# Changes to an antibody Fv against a TadE-like protein

The target is a TadE-like protein from Actinopolymorpha pittospori.

Target sequence: MVTLGMVWVVTAMTLQARCADAARDTARALARGESVLDSEADGRRSAPPGAHIAVGRGGGVATVEVRVDARPAWPVLAHLPPVTVSGRAVVALEPGTP

Starting Fv, with heavy and light chains each numbered sequentially: VH: QVQLQESGPGLVKPSETLSLTCTVSGGSISSRDYSWGWIRQPPGKGLEWIGSIDYSGITYYNPSLKSRVTISVDTSKNQFSLKMNSMTAADTAVYYCARIRVYGDGSSDYSYARLFDYWGQGTLVTVSS VL: QSALTQPPSVSGAPGQRVAISCTGSSANDGGRFGVHWYQQLPRTAPKLLIYGGNKRPSGVPDRFSGSQSGTSASLVITGLQPEDEADYFCQSFDFSLFAEVFGTGTKVTVL

In silico complex, binder last:
């Protein structure tokens, strides 16, 4: 029971790290002038399955948030409330970048 | 030009499940360029986003409704659907389906968030015993 | 849920200028998410009017214009026409809710 709880905590931290990586990857692609759809696709490769990506750009800045709800896969822990994990990235855009 | 048409029952009893379908014509529902969404409007009131589904099947839901909403796609019929459980009188509204365009060509300093560029005509759903 | 705040109504005579504000929380990140505007004529579905704060789709008259700065956006109708009498809604994304949010709505009355 305690060992499974510790595995769940590590799993949640890993998911958060993937959300952060996906947000940064998406933001980096936007900063290079890629389209929103292509930038989301780049970030999706790092994101957890089923993660939600929100993208905004304006005023020389790109803002990305990646979010996923997660539950333990083990039946003994399945009654725990879901955990929402997220990562956010904000980057400055180069002027005139397509 | 893409057109959207809602279909489904206009009357639902309290506690029952609403099931609506949106038929898309003039375009493919599986196009990578678009997502598909549901919005509702209680009579005489404002608009409320219910949720959406993207080309890859990922669903996004309004947090206030998330526990009772399911959106799905049937690509063989070029349709997407809304199911909403546990209907109450407060859910009486006109329900719209809409196409969501992800706008961004990389040339502007402004955000190109998701926008609802084509709407269906709407269908009134009344929840009454 | 945070709403984008709009005045409940504005009015003007034909030919006049009216403006509709749309103000949101800092979750709109000072305009990092574009504000979109929809026109809803009586008993019809909403129609996209302005997107990305200031862009007009094809077929929208140039008397409609938009601007966006900071936590607020504005829709301006110059040369007000009787057919402009409708409800107008702004829309944007709210990061804290992770949700699309519509404004409270503004009824434009042509006197």
């Amino acid at each position: 029971m305690v060992t499974l709880g510790m595995v769940w905590v590590v799993t949640a931290m890993t998911l958060q790290a993937r959300c952060a990586d996906a947000a940064r990857d998406t933001a980096r692609a936007l900063a290079r002038g890629e389209s929103v759809l292509d930038s989301e696709a780049d970030g999706r490769r790092s994101a957890p399955p089923g993660a939600h990506i929100a993208v905004g750009r304006g005023g020389g800045v790109a803002t990305v948030e990646v979010r996923v709800d997660a539950r333990p896969a083990w039946p003994v822990l399945a009654h725990l409330p879901p955990v929402t994990v997220s990562g956010r990235a904000v980057v400055a855009l180069e002027p005139g970048t397509p | 030009q893409v057109q959207l048409q809602e279909s489904g029952p206009g009357l639902v009893k309290p506690s029952e499940t609403l099931s609506l379908t949106c038929t898309v014509s003039g375009g493919s529902i599986s196009s990578r360029d678009y997502s598909w969404g549901w919005i509702r409007q209680p009579p005489g009131k404002g608009l409320e986003w219910i949720g959406s589904i993207d080309y890859s099947g990922i669903t996004y839901y309004n947090p206030s409704l998330k526990s009772r909403v399911t959106i799905s796609v049937d690509t063989s019929k070029n349709q997407f659907s809304l199911k909403m459980n546990s209907m109450t009188a407060a859910d009486t509204a006109v329900y719209y389906c809409a196409r969501i365009r992800v706008y961004g060509d990389g040339s502007s300093d402004y955000s190109y968030a998701r926008l609802f560029d084509y709407w269906g005509q709407g269908t009134l759903v009344t929840v009454s015993s | 849920q945070s709403a984008l705040t709009q005045p409940p109504s504005v009015s003007g005579a034909p030919g006049q200028r009216v403006a509709i504000s749309c103000t949101g929380s800092s979750a709109n990140d000072g305009g990092r998410f574009g504000v979109h505007w929809y026109q809803q004529l009586p008993r019809t579905a909403p129609k996209l009017l302005i997107y990305g704060g200031n862009k007009r789709p094809s077929g929208v008259p140039d008397r409609f214009s938009g601007s966006q700065s900071g936590t607020s956006a504005s829709l301006v109708i110059t040369g007000l026409q009787p057919e402009d009498e409708a409800d107008y809604f702004c829309q944007s994304f709210d990061f804290s809710l992770f949700a699309e949010v519509f404004g409270t709505g503004t009824k434009v009355t042509v006197l």

All structures here come from models, and the effects on binding are computed from them rather than measured.

## Mutant 1

The heavy chain changes D to Y at position 54, Y to Q at position 60 and G to Q at position 106. Predicted binding is greatly reduced from the starting design, which remains the running best. Heavy Y60 originally lies against target H52 and hydrogen bonds to the backbone of target I53, while heavy D54 has no stable contact and heavy G106 only grazes the surface. The mutant cannot be placed reliably, so the lost aromatic ring is only one possible cause.

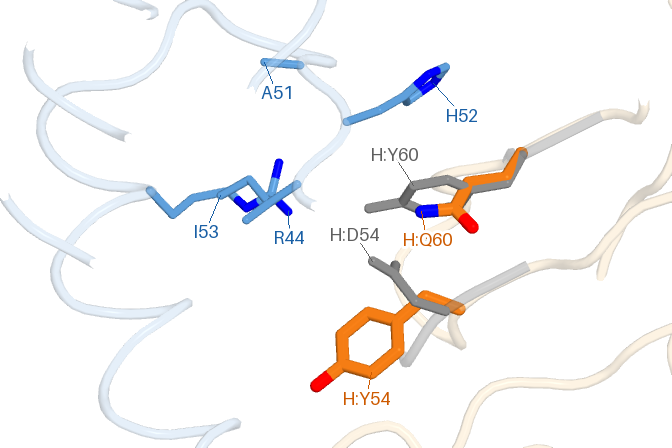
Heavy Y to Q at position 60 and D to Y at position 54 are overlaid on the earlier pose, with old side chains gray, new ones orange and target R44, A51, H52 and I53 blue. In every panel, a dashed line is a polar contact in that particular model; the description keeps to bonds found in a majority of the models.

## Mutant 2

Heavy I to R at position 58, heavy Y to D at position 110 and light F to Y at position 93 make the modelled interaction much weaker. In the running best, heavy I58 rests against target R44, light F93 meets target A54, and heavy Y110 is peripheral. An arginine beside target R44 could be repelled, but no dependable structure emerges to check this.

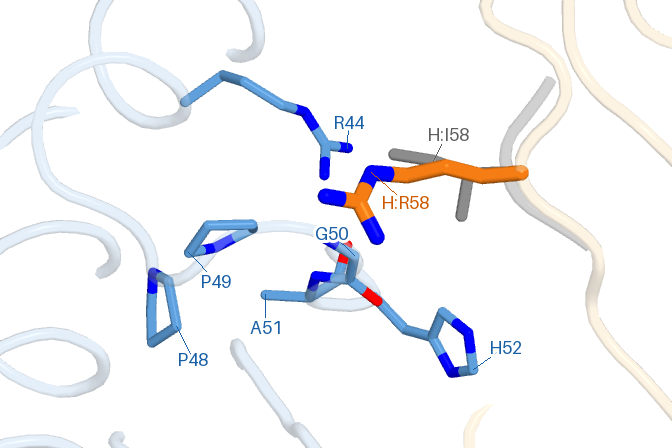
Heavy I to R at position 58 is overlaid on the earlier pose near target R44 and H52.

## Mutant 3

Light F to R at position 98 is expected to reduce affinity sharply. The phenylalanine spans target strand residues H52, I53, A54, E65 and R67. Where the mutant sits is uncertain, but this isolated change suggests that the patch favors a flat, nonpolar ring over a flexible, charged side chain.

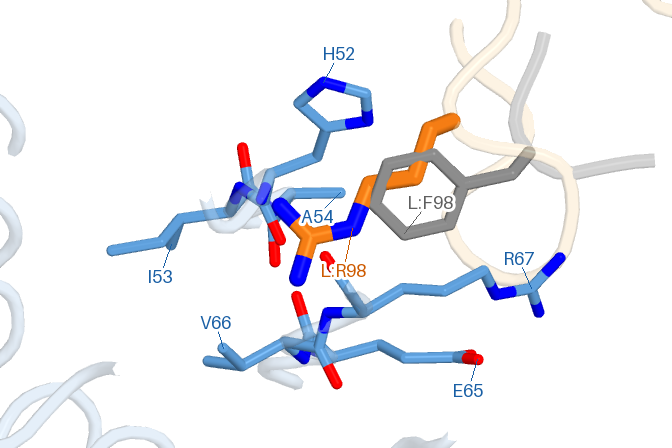
Light F to R at position 98 appears on the earlier pose beside target H52, A54, E65 and R67.

## Mutant 4

The heavy chain takes D to F at position 33, D to Y at position 54 and D to T at position 109. Predicted binding falls steeply. Heavy D33 and D109 only brush the target, heavy D54 has no consistent partner, and the mutant yields no trustworthy arrangement. The contacts do not explain the loss.

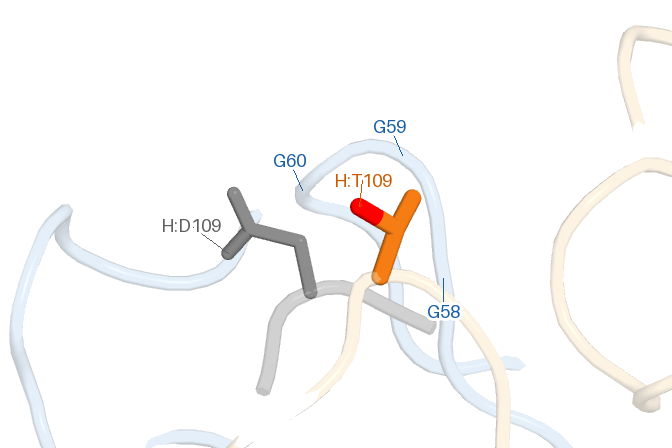
Heavy D to T at position 109 is set on the earlier pose near target G58, G59 and G60.

## Mutant 5

With heavy Y to W at position 103, heavy D to N at position 109 and light F to L at position 93, the modelled interaction gets far weaker. Heavy W103 gains packing against target S35 and L37, and heavy position 109 stays marginal. Light L93 hardly reaches target A54, which the phenylalanine covers, and a backbone hydrogen bond to target R67 passes from light F95 to light S96. The added packing does not rescue the combination.

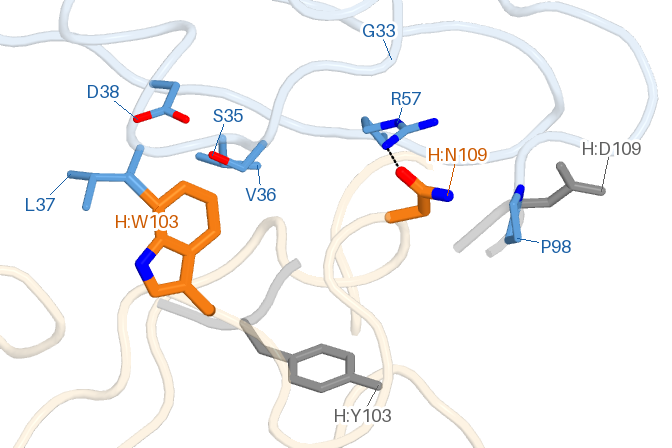
Heavy D to N at position 109 and Y to W at position 103 appear near target S35, L37 and R57, with the old binder overlaid on the new pose.

## Mutant 6

Heavy D to W at position 54 accompanies light R to E at position 32 and light F to K at position 98. Predicted binding is strongly reduced, and the binding geometry is unresolved. Beforehand, light R32 pairs its backbone with that of target R57 and leans on target V61. Trading the light F98 ring for a positive charge echoes mutant 3 and may account for much of the loss.

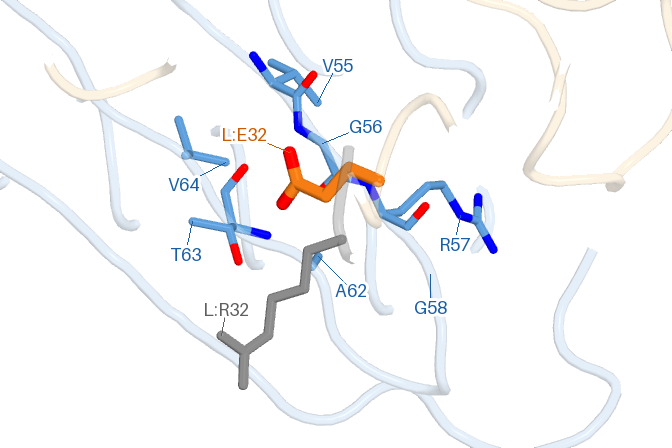
Light R to E at position 32 is overlaid on the earlier pose near target G56, R57, G58 and T63.

## Mutant 7

Heavy R to K at position 114 is expected to enhance affinity, and this mutant becomes the running best. The arginine forms a salt bridge with target E40, whereas the lysine has no persistent contact here. Elsewhere, heavy D109 gains a hydrogen bond to the backbone of target G60, light R32 settles against target G58, and light F95 loses its backbone hydrogen bond to target R67. The smaller positive group may let neighboring loops adjust, though the local contacts alone do not explain the gain.

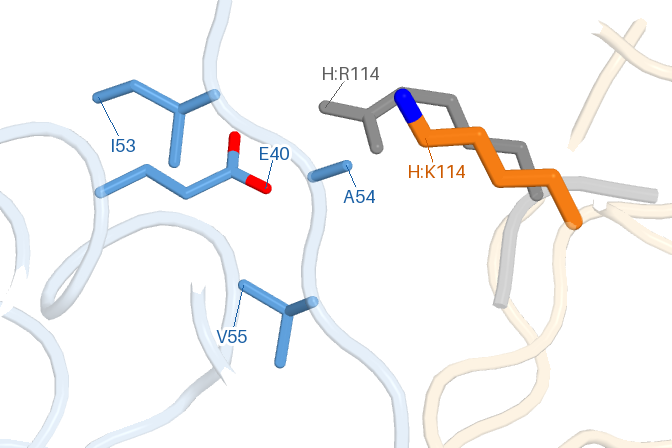
Heavy R to K at position 114 is shown with target E40, I53, A54 and V55.

## Mutant 8

Heavy R to V at position 32, heavy S to M at position 111 and light F to V at position 95 greatly reduce predicted binding. In the running best, heavy R32 lies along target L37 and forms a salt bridge with target D38. Light F95 covers target A54, T63 and R88, while heavy S111 skims target R57. Valine supplies neither a charge nor a broad ring, so either valine could be costly, but the mutant's placement is too uncertain to tell.

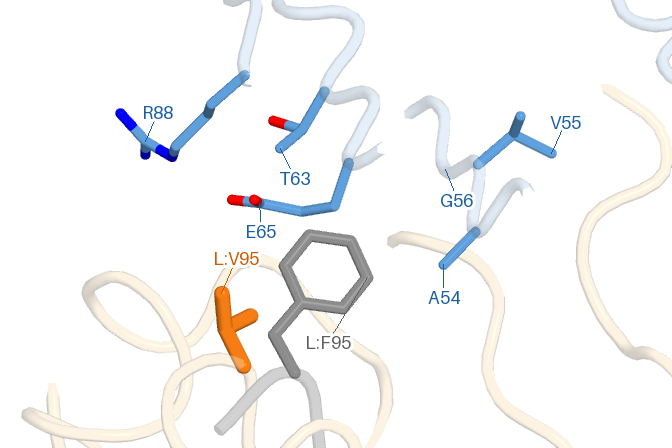
Light F to V at position 95 is shown among target A54, T63, E65 and R88.

## Mutant 9

The changes are heavy D to S at position 54, heavy A to Q at position 113 and light R to N at position 32. Predicted binding is improved, and all three join heavy K114 in the running best.

Light R32 had contacts with target G58 and T63; light N32 instead makes a backbone-to-backbone hydrogen bond with target R57. Neither changed heavy position contacts the target steadily, before or after. Nearby, however, heavy Y55 gains packing against target L37 and a hydrogen bond to target D38, and heavy Y60 gains one to target E40. Contacts of heavy T59, heavy K66 and light F95 with target H52, D69 and R88, respectively, are lost. Removing the charge of heavy D54 may ease the approach to the target's acidic helix, but no change can be credited alone.

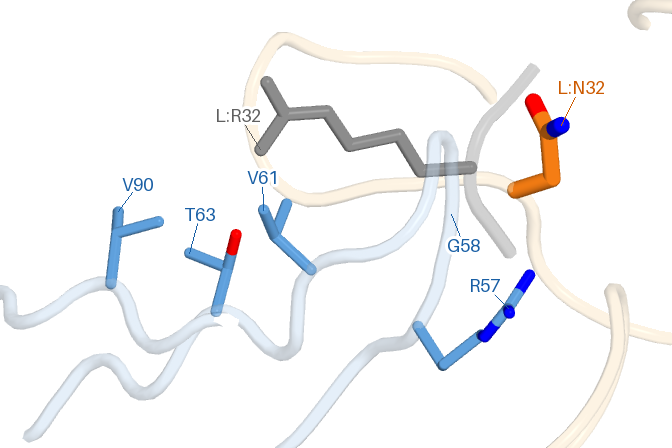
Light R to N at position 32 is shown beside target R57, G58, V61 and T63.

## Mutant 10

After heavy D to H at position 109, heavy Y to N at position 112 and light N to E at position 32, the modelled interaction is much weaker. Heavy Y112 nestles among target L30, V36, V55, R57, A62 and L93, while asparagine keeps only target V36. Target R57 also loses its salt bridge with heavy D109 and hydrogen bonds with the backbones of light N32 and heavy G106. Both the vacated, largely nonpolar patch and the broken polar contacts plausibly contribute.

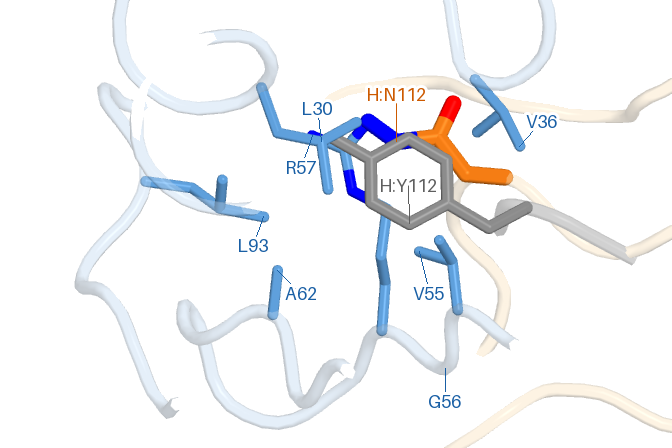
Heavy Y to N at position 112 is shown with target L30, V36, V55, R57, A62 and L93.

## Mutant 11

Light F to Q at position 93 brings a large drop in predicted binding. The ring sits against target H52 and A54, but glutamine finds no lasting contact. The binder shifts, and heavy G106, D109 and S111 lose their interactions with target R57. This suggests that the light chain ring helps position the heavy chain's third loop as well.

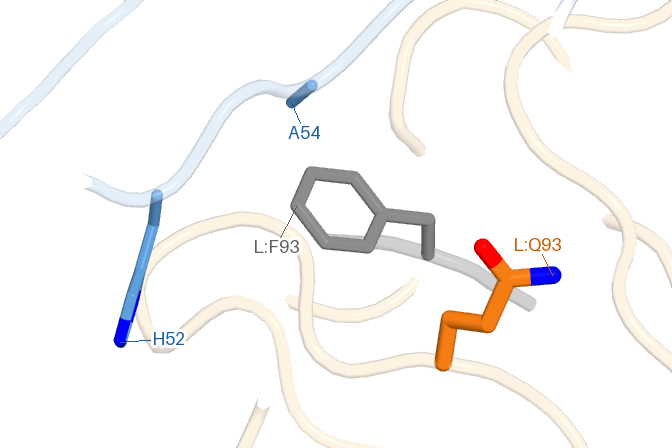
Light F to Q at position 93 is shown facing target H52 and A54.

## Mutant 12

Heavy D to M at position 33, heavy S to I at position 35 and light G to Q at position 30 are expected to reduce affinity severely. The original heavy residues just reach target L37, and the glycine lightly touches target G56, R57 and T63. Added bulk might distort the loops, but these faint contacts and the lack of a credible mutant structure leave the cause open.

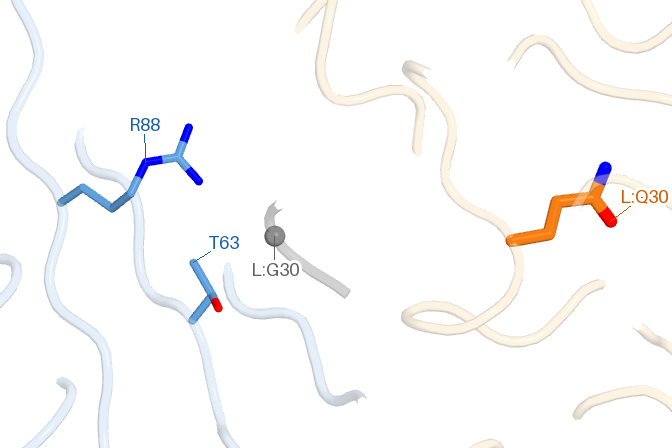
Light G to Q at position 30 is placed on the earlier pose near target T63 and R88.

## Mutant 13

The heavy chain changes D to L at position 33, Y to F at position 34 and Y to W at position 60. Predicted binding is essentially unchanged, and the changes are not kept. Heavy positions 33 and 34 remain peripheral. Heavy W60 retains packing against target H52 and I53 and adds A54, but gives up target E40.

Heavy T59 and K66 regain their bonds to target H52 and D69, and light N32 meets target G56. Meanwhile, heavy Y55 loses its helix contacts and heavy D109 its salt bridge. The gains and losses appear to balance.

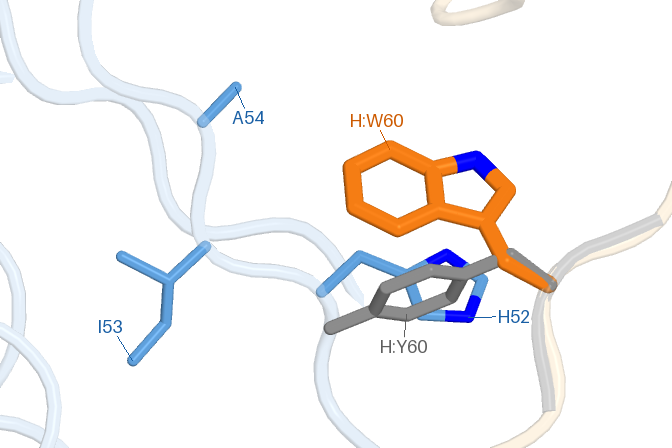
Heavy Y to W at position 60 appears by target H52, I53 and A54, with the old binder overlaid on the new pose.

## Mutant 14

Heavy R to N at position 32 leaves the modelled interaction far weaker. The salt bridge with target D38 becomes an ordinary hydrogen bond. Heavy D109 also loses its salt bridge and heavy Y112 its contact with target L93, although heavy Y60 and light F95 newly reach target R44 and E65, respectively. Consistent with mutant 8, target D38 seems to favor a long, positively charged partner.

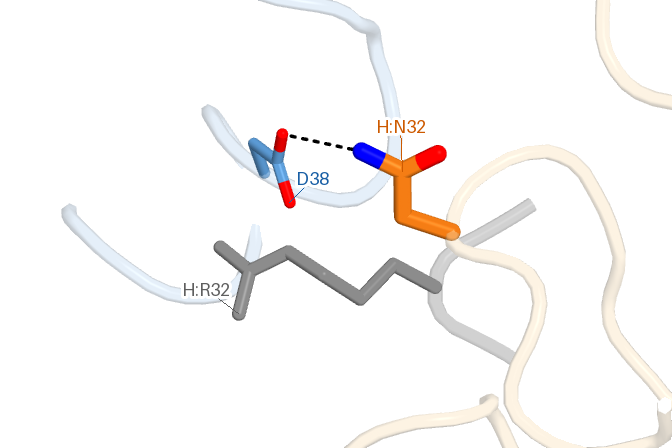
Heavy R to N at position 32 is shown next to target D38.

## Mutant 15

With heavy G to F at position 106, predicted binding is sharply reduced. The glycine backbone hydrogen bonds to target R57; phenylalanine instead presses against target R57 and P98. The heavy D109 salt bridge disappears, as does the packing of light F95 against target A54. Glycine probably permits a loop shape that larger residues disturb, which would also fit mutant 1.

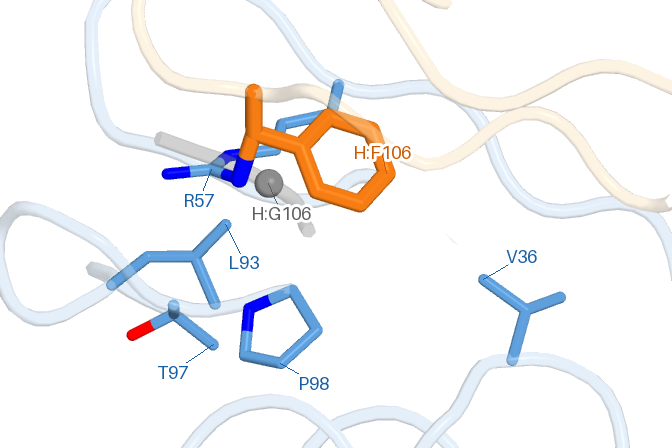
Heavy G to F at position 106 is shown near target R57, T97 and P98.

## Mutant 16

Light F to Y at position 93 is expected to reduce affinity greatly. Tyrosine keeps the contact with target A54 but loses target H52. Heavy D109 loses its salt bridge, and heavy Y112 parts from target L93. Only a hydroxyl is added, so the site appears intolerant of extra length or polarity. Together with the leucine and glutamine mutants, this points to a specific preference for phenylalanine.

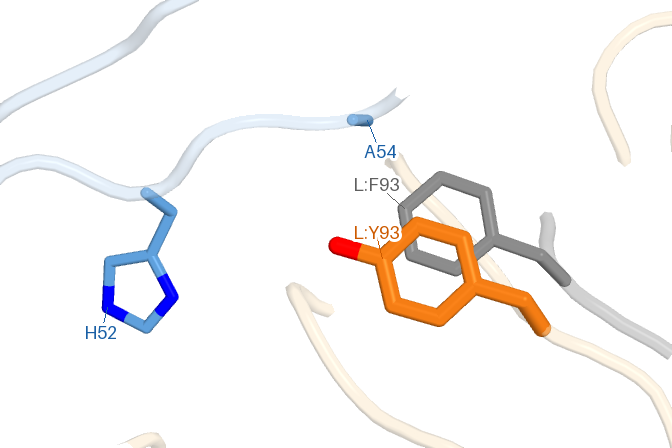
Light F to Y at position 93 is shown beside target H52 and A54.

## Mutant 17

Heavy I to S at position 58 makes the modelled interaction much weaker. Isoleucine rests against target E40 and R44, whereas serine only hydrogen bonds to target R44. Heavy Y60 and light D29 gain hydrogen bonds, but heavy Y60 loses packing against target E40, light F93 leaves target H52, and the heavy D109 salt bridge breaks. With mutant 2, this suggests that the carbon stems of these charged target residues suit a nonpolar neighbor.

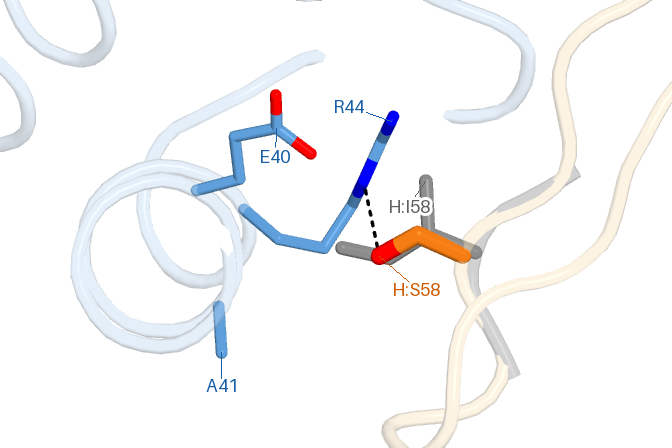
Heavy I to S at position 58 is shown with target E40, A41 and R44.

## The final design and what the target favors

The best design overall is mutant 9, with predicted binding greatly improved over the start. It carries heavy D to S at position 54, heavy A to Q at position 113, heavy R to K at position 114 and light R to N at position 32. Its interface is confidently modelled, and here heavy K114 does form a salt bridge with target E40.

Final sequence: VH: QVQLQESGPGLVKPSETLSLTCTVSGGSISSRDYSWGWIRQPPGKGLEWIGSISYSGITYYNPSLKSRVTISVDTSKNQFSLKMNSMTAADTAVYYCARIRVYGDGSSDYSYQKLFDYWGQGTLVTVSS VL: QSALTQPPSVSGAPGQRVAISCTGSSANDGGNFGVHWYQQLPRTAPKLLIYGGNKRPSGVPDRFSGSQSGTSASLVITGLQPEDEADYFCQSFDFSLFAEVFGTGTKVTVL

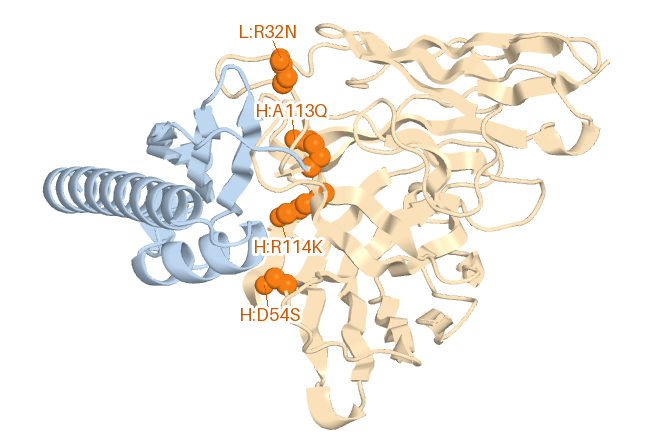
The final complex shows the target in pale blue and the binder in pale orange, with side chains that differ from the start as orange spheres.

Along the target strand containing H52 and A54, the predictions favor aromatic rings: phenylalanine at light 93 and 98, probably also at light 95, and tyrosine at heavy 60, where tryptophan is tolerated in combination.

Against the target helix, they favor arginine at heavy 32 for target D38, nonpolar isoleucine at heavy 58 for target E40 and R44, and lysine over arginine at heavy 114. Heavy Y55 adds contacts with target L37 and D38.

Around target R57, the favored arrangement has glycine at heavy 106, a broadly packed tyrosine at heavy 112 and backbone hydrogen bonds, including one from light N32. Heavy D109 adds a salt bridge that many weaker mutants lose, although mutant 13 loses it at no net predicted cost.

The predictions argue against a positive charge at light 98, polar groups at light 93, bulk at heavy 106, and short polar replacements at heavy 32 or 58. Large aromatics at heavy 54 and glutamate at light 32 are also suspect, though they appear only alongside other changes. A new local contact often fails to make up for the packing and charge pairs it disturbs.